# Design review: an antibody Fv against a helix-turn-helix protein

The starting design was an antibody Fv modelled across the helices and adjoining strands of its target, a helix-turn-helix conjugative transposon-like domain-containing protein.

Target sequence, possibly a single domain: MTTRTGKTTDDERGLLPYPVIIAATKGEPQAMNIVCQHYAGYIAHLSMRKLRDERGNTYYGIDEDIRDRLRSKLMQAVLIFKI

Starting design: VH: EVQLVESGGGLVQPGGSLRLSCAASGFTLRLGYTNWVRQAPGKGLEWVGEILSLLPLSTTHYAESVKGRFTISRDDSKNSLYLQMNSLKTEDTAVYYCARDITLIPPSSGGLEYEAPWGQGTTVTVSS VL: DIVMTQTPLSLSVTPGQPASISCKSSQSLQTSSGVNFLNWVLQKPGQSPQRLIYEASDRLSGVPDRFSGSGSGTDFTLKISRVEAEDVGVYYCMQDYDPYTFGQGTKLEIK

Predicted structure:
Amino acid sequence: MTTRTGKTTDDERGLLPYPVIIAATKGEPQAMNIVCQHYAGYIAHLSMRKLRDERGNTYYGIDEDIRDRLRSKLMQAVLIFKI
Amino acid sequence: EVQLVESGGGLVQPGGSLRLSCAASGFTLRLGYTNWVRQAPGKGLEWVGEILSLLPLSTTHYAESVKGRFTISRDDSKNSLYLQMNSLKTEDTAVYYCARDITLIPPSSGGLEYEAPWGQGTTVTVSS
Amino acid sequence: DIVMTQTPLSLSVTPGQPASISCKSSQSLQTSSGVNFLNWVLQKPGQSPQRLIYEASDRLSGVPDRFSGSGSGTDFTLKISRVEAEDVGVYYCMQDYDPYTFGQGTKLEIK
């Protein structure tokens, strides 16, 4: 059996309830947080960069400044979104 | 192979309108930044505007010289972007490029590498 | 807007000789994680622009290793260790921190 089990799909986790969307467009903090969490994977993907550790070794990770900027742009997009 | 192709350029009078298209192949425009950049004859490159796509949401941002006159939109069914240009001025004469922002994809066992393509450009001439 | 200043604006080089182009930004392009939002773009005669270097020093696939980028924060350099005829064109530095801005361009010619 898998933890991705049954017939639960990413499509079901990819959808936001309409009341959450409405509340988020009005700036409700909890609804906005739900929206930001919904898009967190996409934002992380866009924030992935080649980074260097203290010894100079290269690894791939999330740049926090890029992630924070993208999260802010997402919140802007939600606040001006017309239903 | 990743590709961007602009179209819709032409000759238009001042005050006129024109819509440019940017069709993507080999990748989706639904996630990430795509930019419009222009180059006036004999001049350097100038940023025009951007669209950040975050399924299905998007934000746009424009250079001050075009703000209020130009609008970027996305058509997911055609994997395309549009640049709607209104109230055109002679100083808008340029070759217009769309360009994909780079998104670094960590190396996979298949050696996948991210490309940051520019289109071939489409020429807009604004003159009487 | 972040202003990008390139020097020189024109460069004439004998084949096989090195070339160096400087780019300075009006504010830091470096994130707290050390990422530099600095790119080098080449426009060959009659062609569209193409990106050579991203994150100040990383070459895109297919870019010859004679091209190297360096620098951080506000000061960046593109070096071509041995210029070839195919390298002619206009080189732009470009920041993609917020939003895109370009240097004036450096025209590279072969003597």

Binder residues carry H: or L: for the heavy or light chain, and target residues have no prefix. Numbering is sequential along each chain. All structures were predicted, and every outcome came from comparing computed interfaces, with nothing measured.

CDR-H2 laid its leucines against a helical surface of Tyr39, Tyr42, Leu70, Lys73, Leu74 and Phe81, with CDR-H1 alongside. CDR-H3 reached the strand residue Tyr60, while the light chain met Arg49, Asp63, Asp65, Ile66 and Arg69. Each variant was made from the best design so far, called the template.

## 1. H:L104I, L:T31V and L:F37R

Modelled with the target, the H:L104I, L:T31V and L:F37R variant was seemingly a far weaker binder, and was dropped. In the template, H:Leu104 lay against Tyr60, while in CDR-L1, L:Thr31 hydrogen-bonded to Asp63 and L:Phe37 covered Ile66. The variant could not be placed reliably, leaving its contacts and the cause unknown.

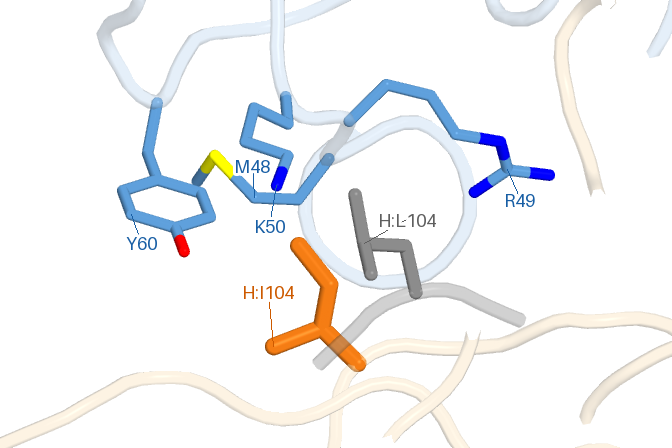
H:L104I, with the old side chain in gray, the new one in orange, and target residues Met48, Arg49, Lys50 and Tyr60 in blue. Here and below, any dashes link polar atoms that lie close in one sampled model; the description keeps to bonds found in a majority of the models.

## 2. H:G32A and L:S32Y

The prediction suggested that H:G32A and L:S32Y might weaken binding, so the template stayed. In CDR-H1, alanine lost glycine's marginal contact with Leu46. L:Tyr32 kept the backbone hydrogen bond to Asp65 but replaced serine's side-chain bond with packing. The binder shifted, taking H:Tyr33 and H:Leu52 off Leu70. Added bulk at either site could have been responsible.

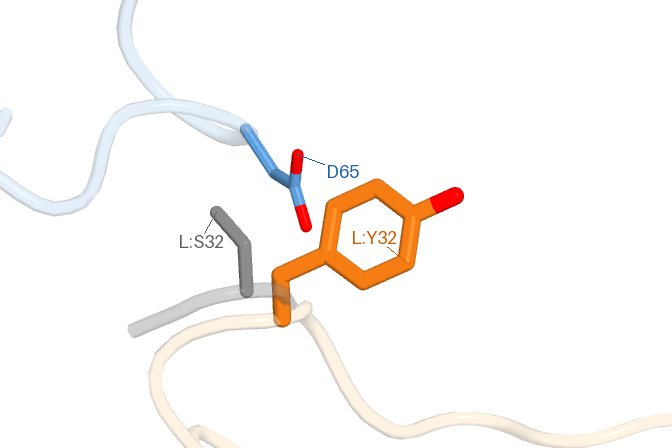
L:S32Y beside target Asp65.

## 3. L:Y97R

Benchmarked against the template, L:Y97R ranked about equally for predicted binding and was not kept. This CDR-L3 residue retained its backbone hydrogen bond to Arg69 and added a salt bridge to Asp65. The cost of desolvating the charges may have offset their attraction.

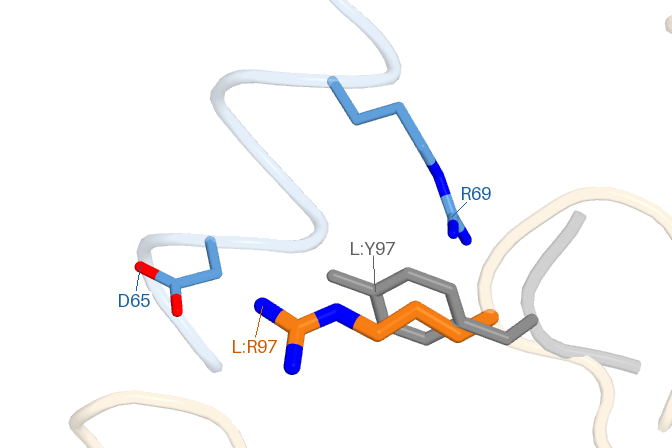
L:Y97R with target Asp65 and Arg69.

## 4. H:L55Y

Our calculations indicated that H:L55Y favored complex formation, and it entered the template. Leucine had rested on Tyr42, whereas tyrosine made a backbone hydrogen bond to Tyr39. Nearby, H:Leu54 gained packing and a backbone bond with Tyr39, and H:Leu57 reached Val78. The benefit may thus have come from how CDR-H2 settled as a whole.

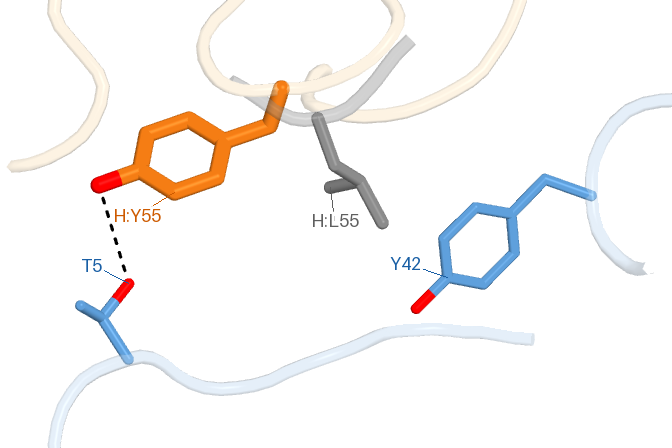
H:L55Y with target Thr5 and Tyr42.

## 5. H:L31Y

The binder bearing H:L31Y was predicted to engage the target about as tightly as the template, which was retained. Both side chains at this CDR-H1 position leaned on Tyr42. Tyrosine added a hydrogen bond to it, perhaps worth little more than the bonds to water it replaced.

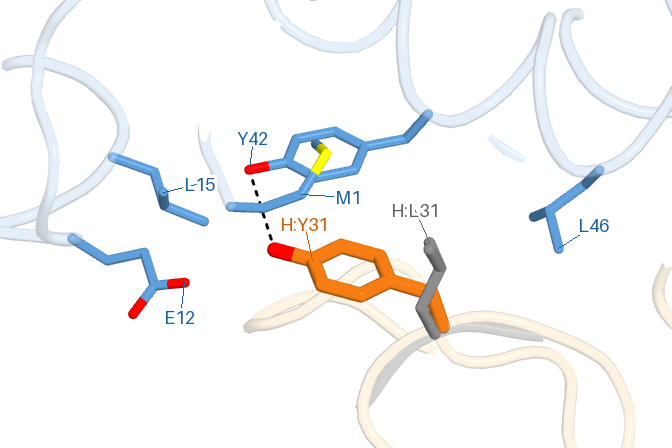
H:L31Y with target residues including Tyr42 and Leu46.

## 6. H:S58N and L:T31I

In the modelled complex, the H:S58N and L:T31I variant appeared a much weaker binder and was set aside. H:Asn58, like the serine before it, only grazed Ala77. L:Ile31 lay against Asp65 and Ile66 but lacked a hydroxyl to bond with Asp63. The binder moved, separating H:Leu57 from Tyr39 and H:Leu104 from Tyr60. A hydrophobic group beside two aspartates was the likelier culprit, though it was not tested alone.

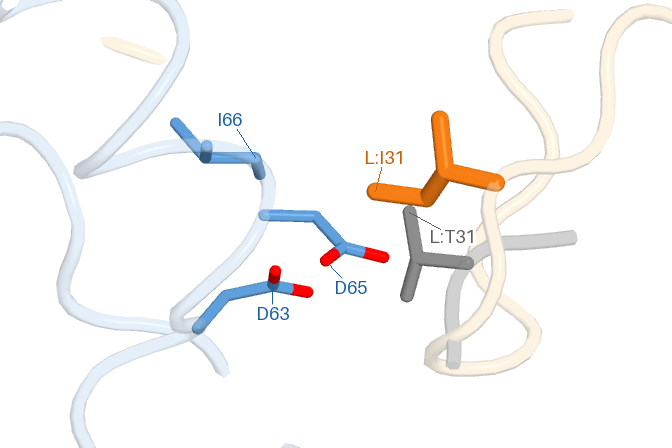
L:T31I with target Asp63, Asp65 and Ile66.

## 7. H:P56I and L:D98Q

Together, H:P56I and L:D98Q were expected to make the binder more potent, and both were carried forward. Their own contacts hardly changed: H:Ile56 still met Phe81, and L:Gln98 stayed at the fringe of Arg69. Elsewhere, H:Leu104 gained a backbone hydrogen bond to His45, H:Tyr114 reached Tyr60, and H:Tyr55 exchanged its Tyr39 bond for contact with Tyr42. The salt bridge from H:Glu50 to Lys73 disappeared. Removing proline may have let CDR-H2 adjust, but neither mutation was isolated.

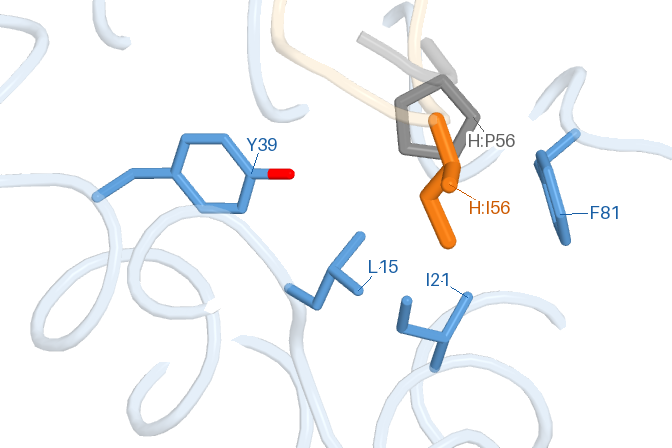
H:P56I with target Leu15, Ile21, Tyr39 and Phe81.

## 8. H:L54Q and H:Y55F

The H:L54Q and H:Y55F variant ranked far below the template for predicted binding and was discarded. H:Leu54 had nestled against Tyr39 and Leu74, with a backbone bond to Tyr39, whereas glutamine found no lasting partner. H:Phe55 kept Tyr42 and added Leu46, but the binder shifted and H:Leu31 lost both. A polar amide probably suited this hydrophobic surface poorly, although H:Y55F may have contributed.

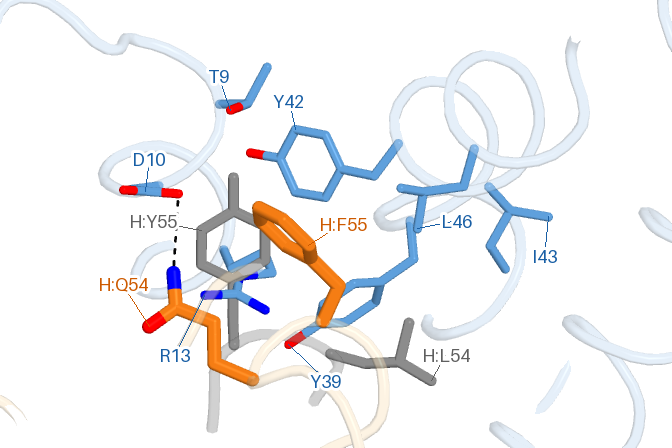
H:L54Q and H:Y55F with target residues including Tyr39, Tyr42, Ile43 and Leu46.

## 9. L:F37L

Our calculations found L:F37L roughly neutral toward complex formation, so phenylalanine stayed. Leucine gave up Arg49 but preserved the contact with Ile66, suggesting that a smaller hydrophobic side chain sufficed there. Across the interface, H:Leu54 lost its backbone bond to Tyr39 and picked up Ile43.

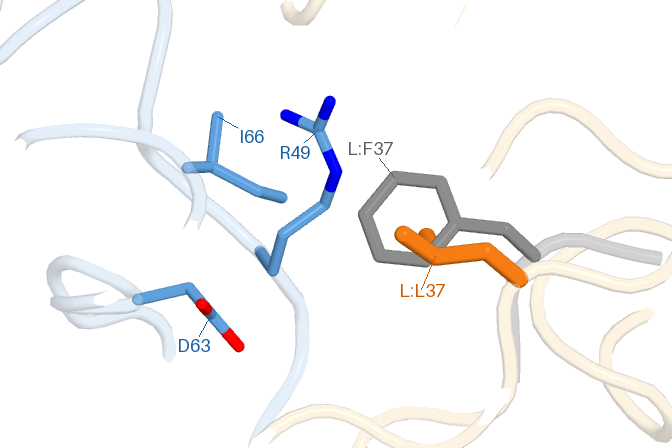
L:F37L with target Arg49, Asp63 and Ile66.

## 10. H:L52H and H:L57T

With H:L52H and H:L57T, the binder was predicted to hold the target far less tightly, and the template stood. H:Leu52 had covered Leu70 and Lys73, and H:Leu57 had sat among Tyr39, Ala77, Val78 and Phe81. No dependable placement emerged for the variant, so the loss of hydrophobic packing to more polar side chains could only be inferred.

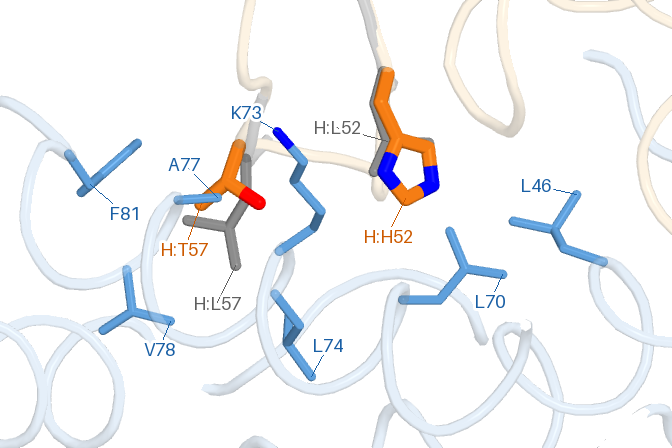
H:L52H and H:L57T laid onto the template's pose, with target residues including Leu70, Lys73, Val78 and Phe81.

## 11. H:Y55N, H:L57W and L:E55W

As modelled, the H:Y55N, H:L57W and L:E55W variant seemed a far weaker binder and was not adopted. H:Asn55 lost Tyr42. H:Trp57 kept leucine's partners, adding Leu74 and a hydrogen bond to Tyr39. In CDR-L2, L:Trp55 stayed on Arg49 but lost glutamate's bond to the Lys50 backbone. The binder shifted, and CDR-H1 lost packing against Leu46 and Leu70. These losses apparently outweighed the local gains, with no single mutation clearly to blame.

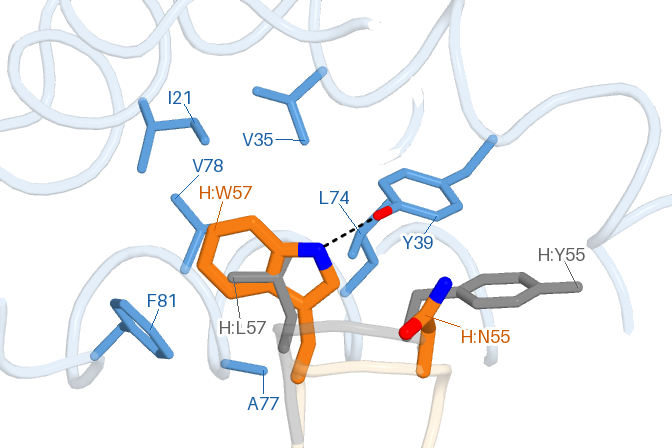
H:Y55N and H:L57W with target residues including Tyr39, Leu74, Val78 and Phe81.

## 12. H:Y55L and L:S32K

H:Y55L and L:S32K left predicted binding about level with the template, and neither was kept. H:Leu55 touched Tyr39 as well as Tyr42, while H:Leu104 lost Tyr60. L:Lys32 preserved the backbone bond to Asp65 but traded serine's side-chain bond for packing, forming no salt bridge despite its charge. Both mutations may have been tolerated, or their effects may have cancelled.

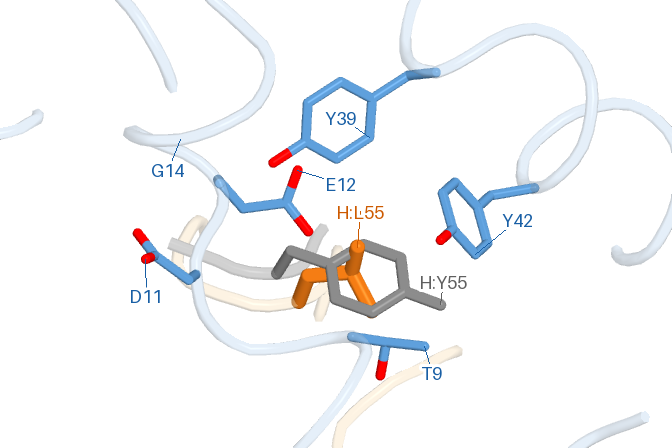
H:Y55L with target residues including Tyr39 and Tyr42.

## 13. H:L31V, L:V35I and L:Y54R

Compared with the template, the H:L31V, L:V35I and L:Y54R variant ranked much lower for computed binding and was dropped. The shorter H:Val31 kept Leu46 but lost Tyr42, while L:Ile35 added Leu51 to its Arg49 contact. In the framework, L:Tyr54 had skimmed Lys50, and arginine made no stable contact. H:Leu104 also lost its His45 bond. Reduced packing, or positive charge near Arg49 and Lys50, could have explained the decline.

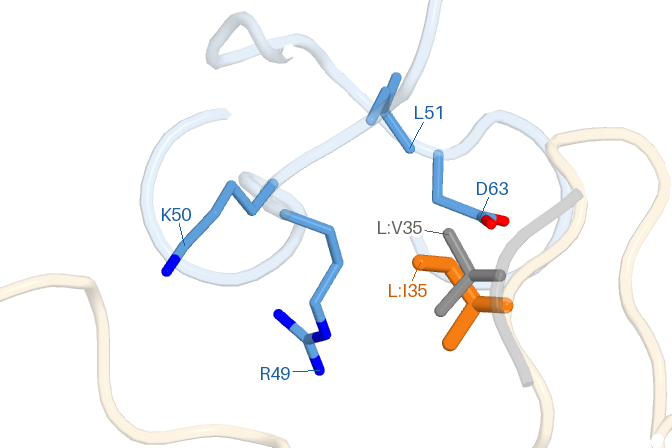
L:V35I with target Arg49, Lys50, Leu51 and Asp63.

## 14. L:E55D

L:E55D was calculated to be about neutral toward complex formation, and glutamate remained. Aspartate stayed against Arg49 and formed a salt bridge with it, but lost the bond to the Lys50 backbone. H:Tyr114 gained packing against both residues, while L:Val35 left Arg49. Either acid appeared to suit this basic strand.

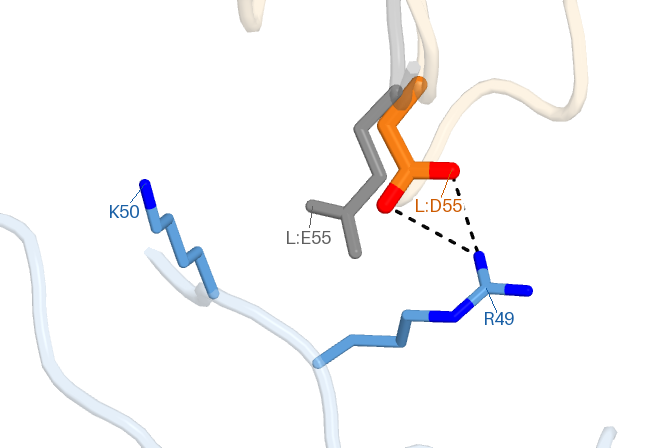
L:E55D with target Arg49 and Lys50.

## 15. H:L52V, H:I56T and H:L104I

The binder carrying H:L52V, H:I56T and H:L104I was predicted to engage less tightly than the template and was set aside. H:Val52 scarcely reached Leu70 and Lys73, and H:Thr56 exchanged Phe81 packing for a hydrogen bond to Tyr39. H:Ile104 kept Met48 and Tyr60 and added Arg49, but lost the His45 backbone bond. The binder also shifted. Thinner hydrophobic coverage of the helices was one plausible cause.

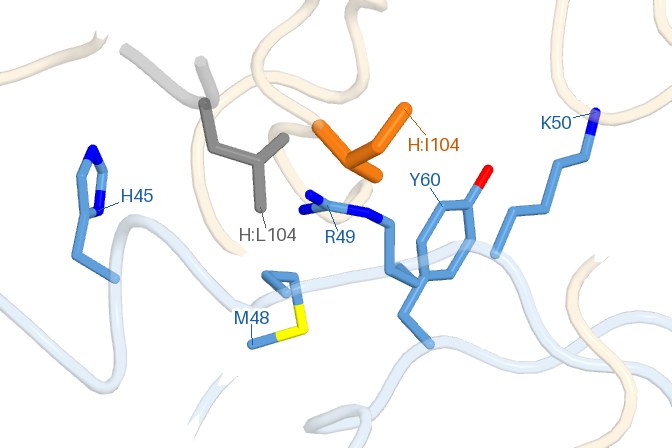
H:L104I with target His45, Met48, Arg49, Lys50 and Tyr60.

## 16. H:Y55L, H:L57F and H:Y114F

Modelled in complex, the H:Y55L, H:L57F and H:Y114F variant was seemingly a stronger binder and became the template. H:Leu55 added Tyr39 to its Tyr42 contact, and H:Phe57 kept leucine's partners while reaching Leu74. In CDR-H3, H:Phe114 gave up tyrosine's bonds to the Met48 and Lys50 backbones and lay against Met48, Arg49 and Tyr60. H:Leu54 lost its backbone bond to Tyr39. Broader nonpolar packing may have outweighed the lost bonds, though the credit could not be divided.

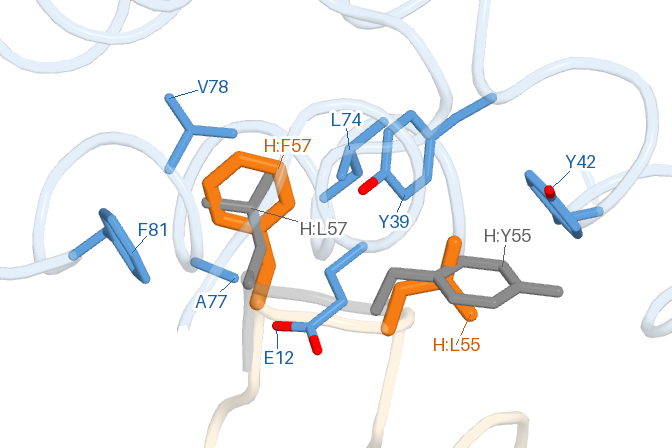
H:Y55L and H:L57F with target residues including Tyr39, Tyr42, Leu74 and Phe81.

## 17. H:I56P, H:F114Y and L:Y97F

The prediction suggested that H:I56P, H:F114Y and L:Y97F might render the binder less potent, so the template was retained. H:Pro56 still met Phe81, and L:Phe97 kept the backbone bond to Arg69. H:Tyr114 stayed on Tyr60 but traded packing against Met48 and Arg49 for a bond to the Met48 backbone. H:Leu55 likewise exchanged its Tyr39 and Tyr42 packing for a backbone bond to Tyr39. The lost packing probably mattered, but no mutation was isolated.

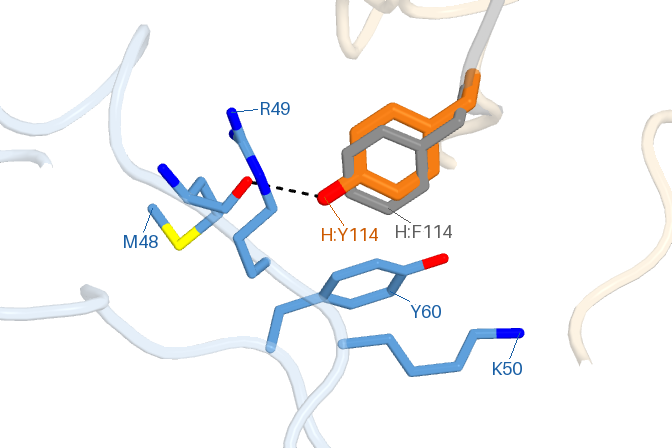
H:F114Y with target Met48, Arg49, Lys50 and Tyr60.

## The final design

Variant 16 was the best overall, ranking far above the start for predicted binding, with a confidently modelled interface. It differed from the start by H:P56I, H:L57F, H:Y114F and L:D98Q, with H:Leu55 restored.

Final sequence: VH: EVQLVESGGGLVQPGGSLRLSCAASGFTLRLGYTNWVRQAPGKGLEWVGEILSLLIFSTTHYAESVKGRFTISRDDSKNSLYLQMNSLKTEDTAVYYCARDITLIPPSSGGLEFEAPWGQGTTVTVSS VL: DIVMTQTPLSLSVTPGQPASISCKSSQSLQTSSGVNFLNWVLQKPGQSPQRLIYEASDRLSGVPDRFSGSGSGTDFTLKISRVEAEDVGVYYCMQDYQPYTFGQGTKLEIK

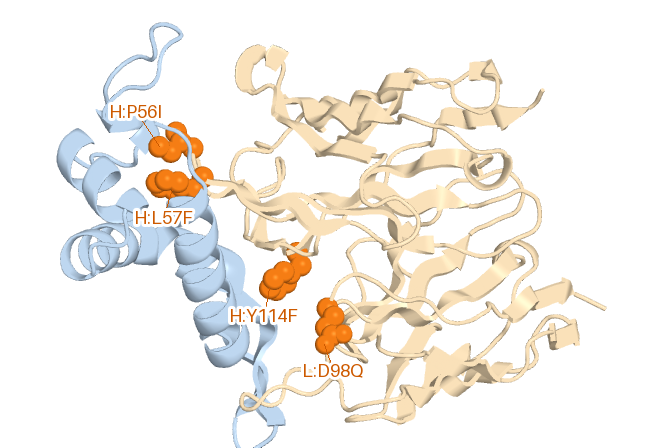
The final complex, with the target in pale blue, the binder in pale orange, and side chains that differ from the start as orange spheres.

## What this target wanted from a binder

The predictions favored hydrophobic coverage of the helices: H:Leu52 on Leu70 and Lys73, H:Leu54 on Tyr39 and Leu74, H:Ile56 on Phe81, and H:Phe57 among Tyr39, Leu74, Ala77, Val78 and Phe81. Leucine or tyrosine served at H:31 and H:55, although tyrosine did better at H:55 when compared alone in the starting design. Toward the strands, the favored arrangement had H:Leu104 on Met48 and H:Phe114 on Met48, Arg49 and Tyr60.

In the light chain, the predictions favored keeping the L:Thr31 hydroxyl beside Asp63, a hydrophobic residue at L:37 against Ile66, and an acid at L:55 near Arg49 and Lys50. The backbone bonds from L:32 to Asp65 and from L:97 to Arg69 survived every substitution tried there.

An extra side-chain hydrogen bond or salt bridge alone brought no predicted gain. The changes to avoid, all inferred from combined mutations, were polar or shorter side chains in the hydrophobic stretch of CDR-H2, nonpolar replacements for L:Thr31, and arginine at L:37 or L:54 near the target's basic strand.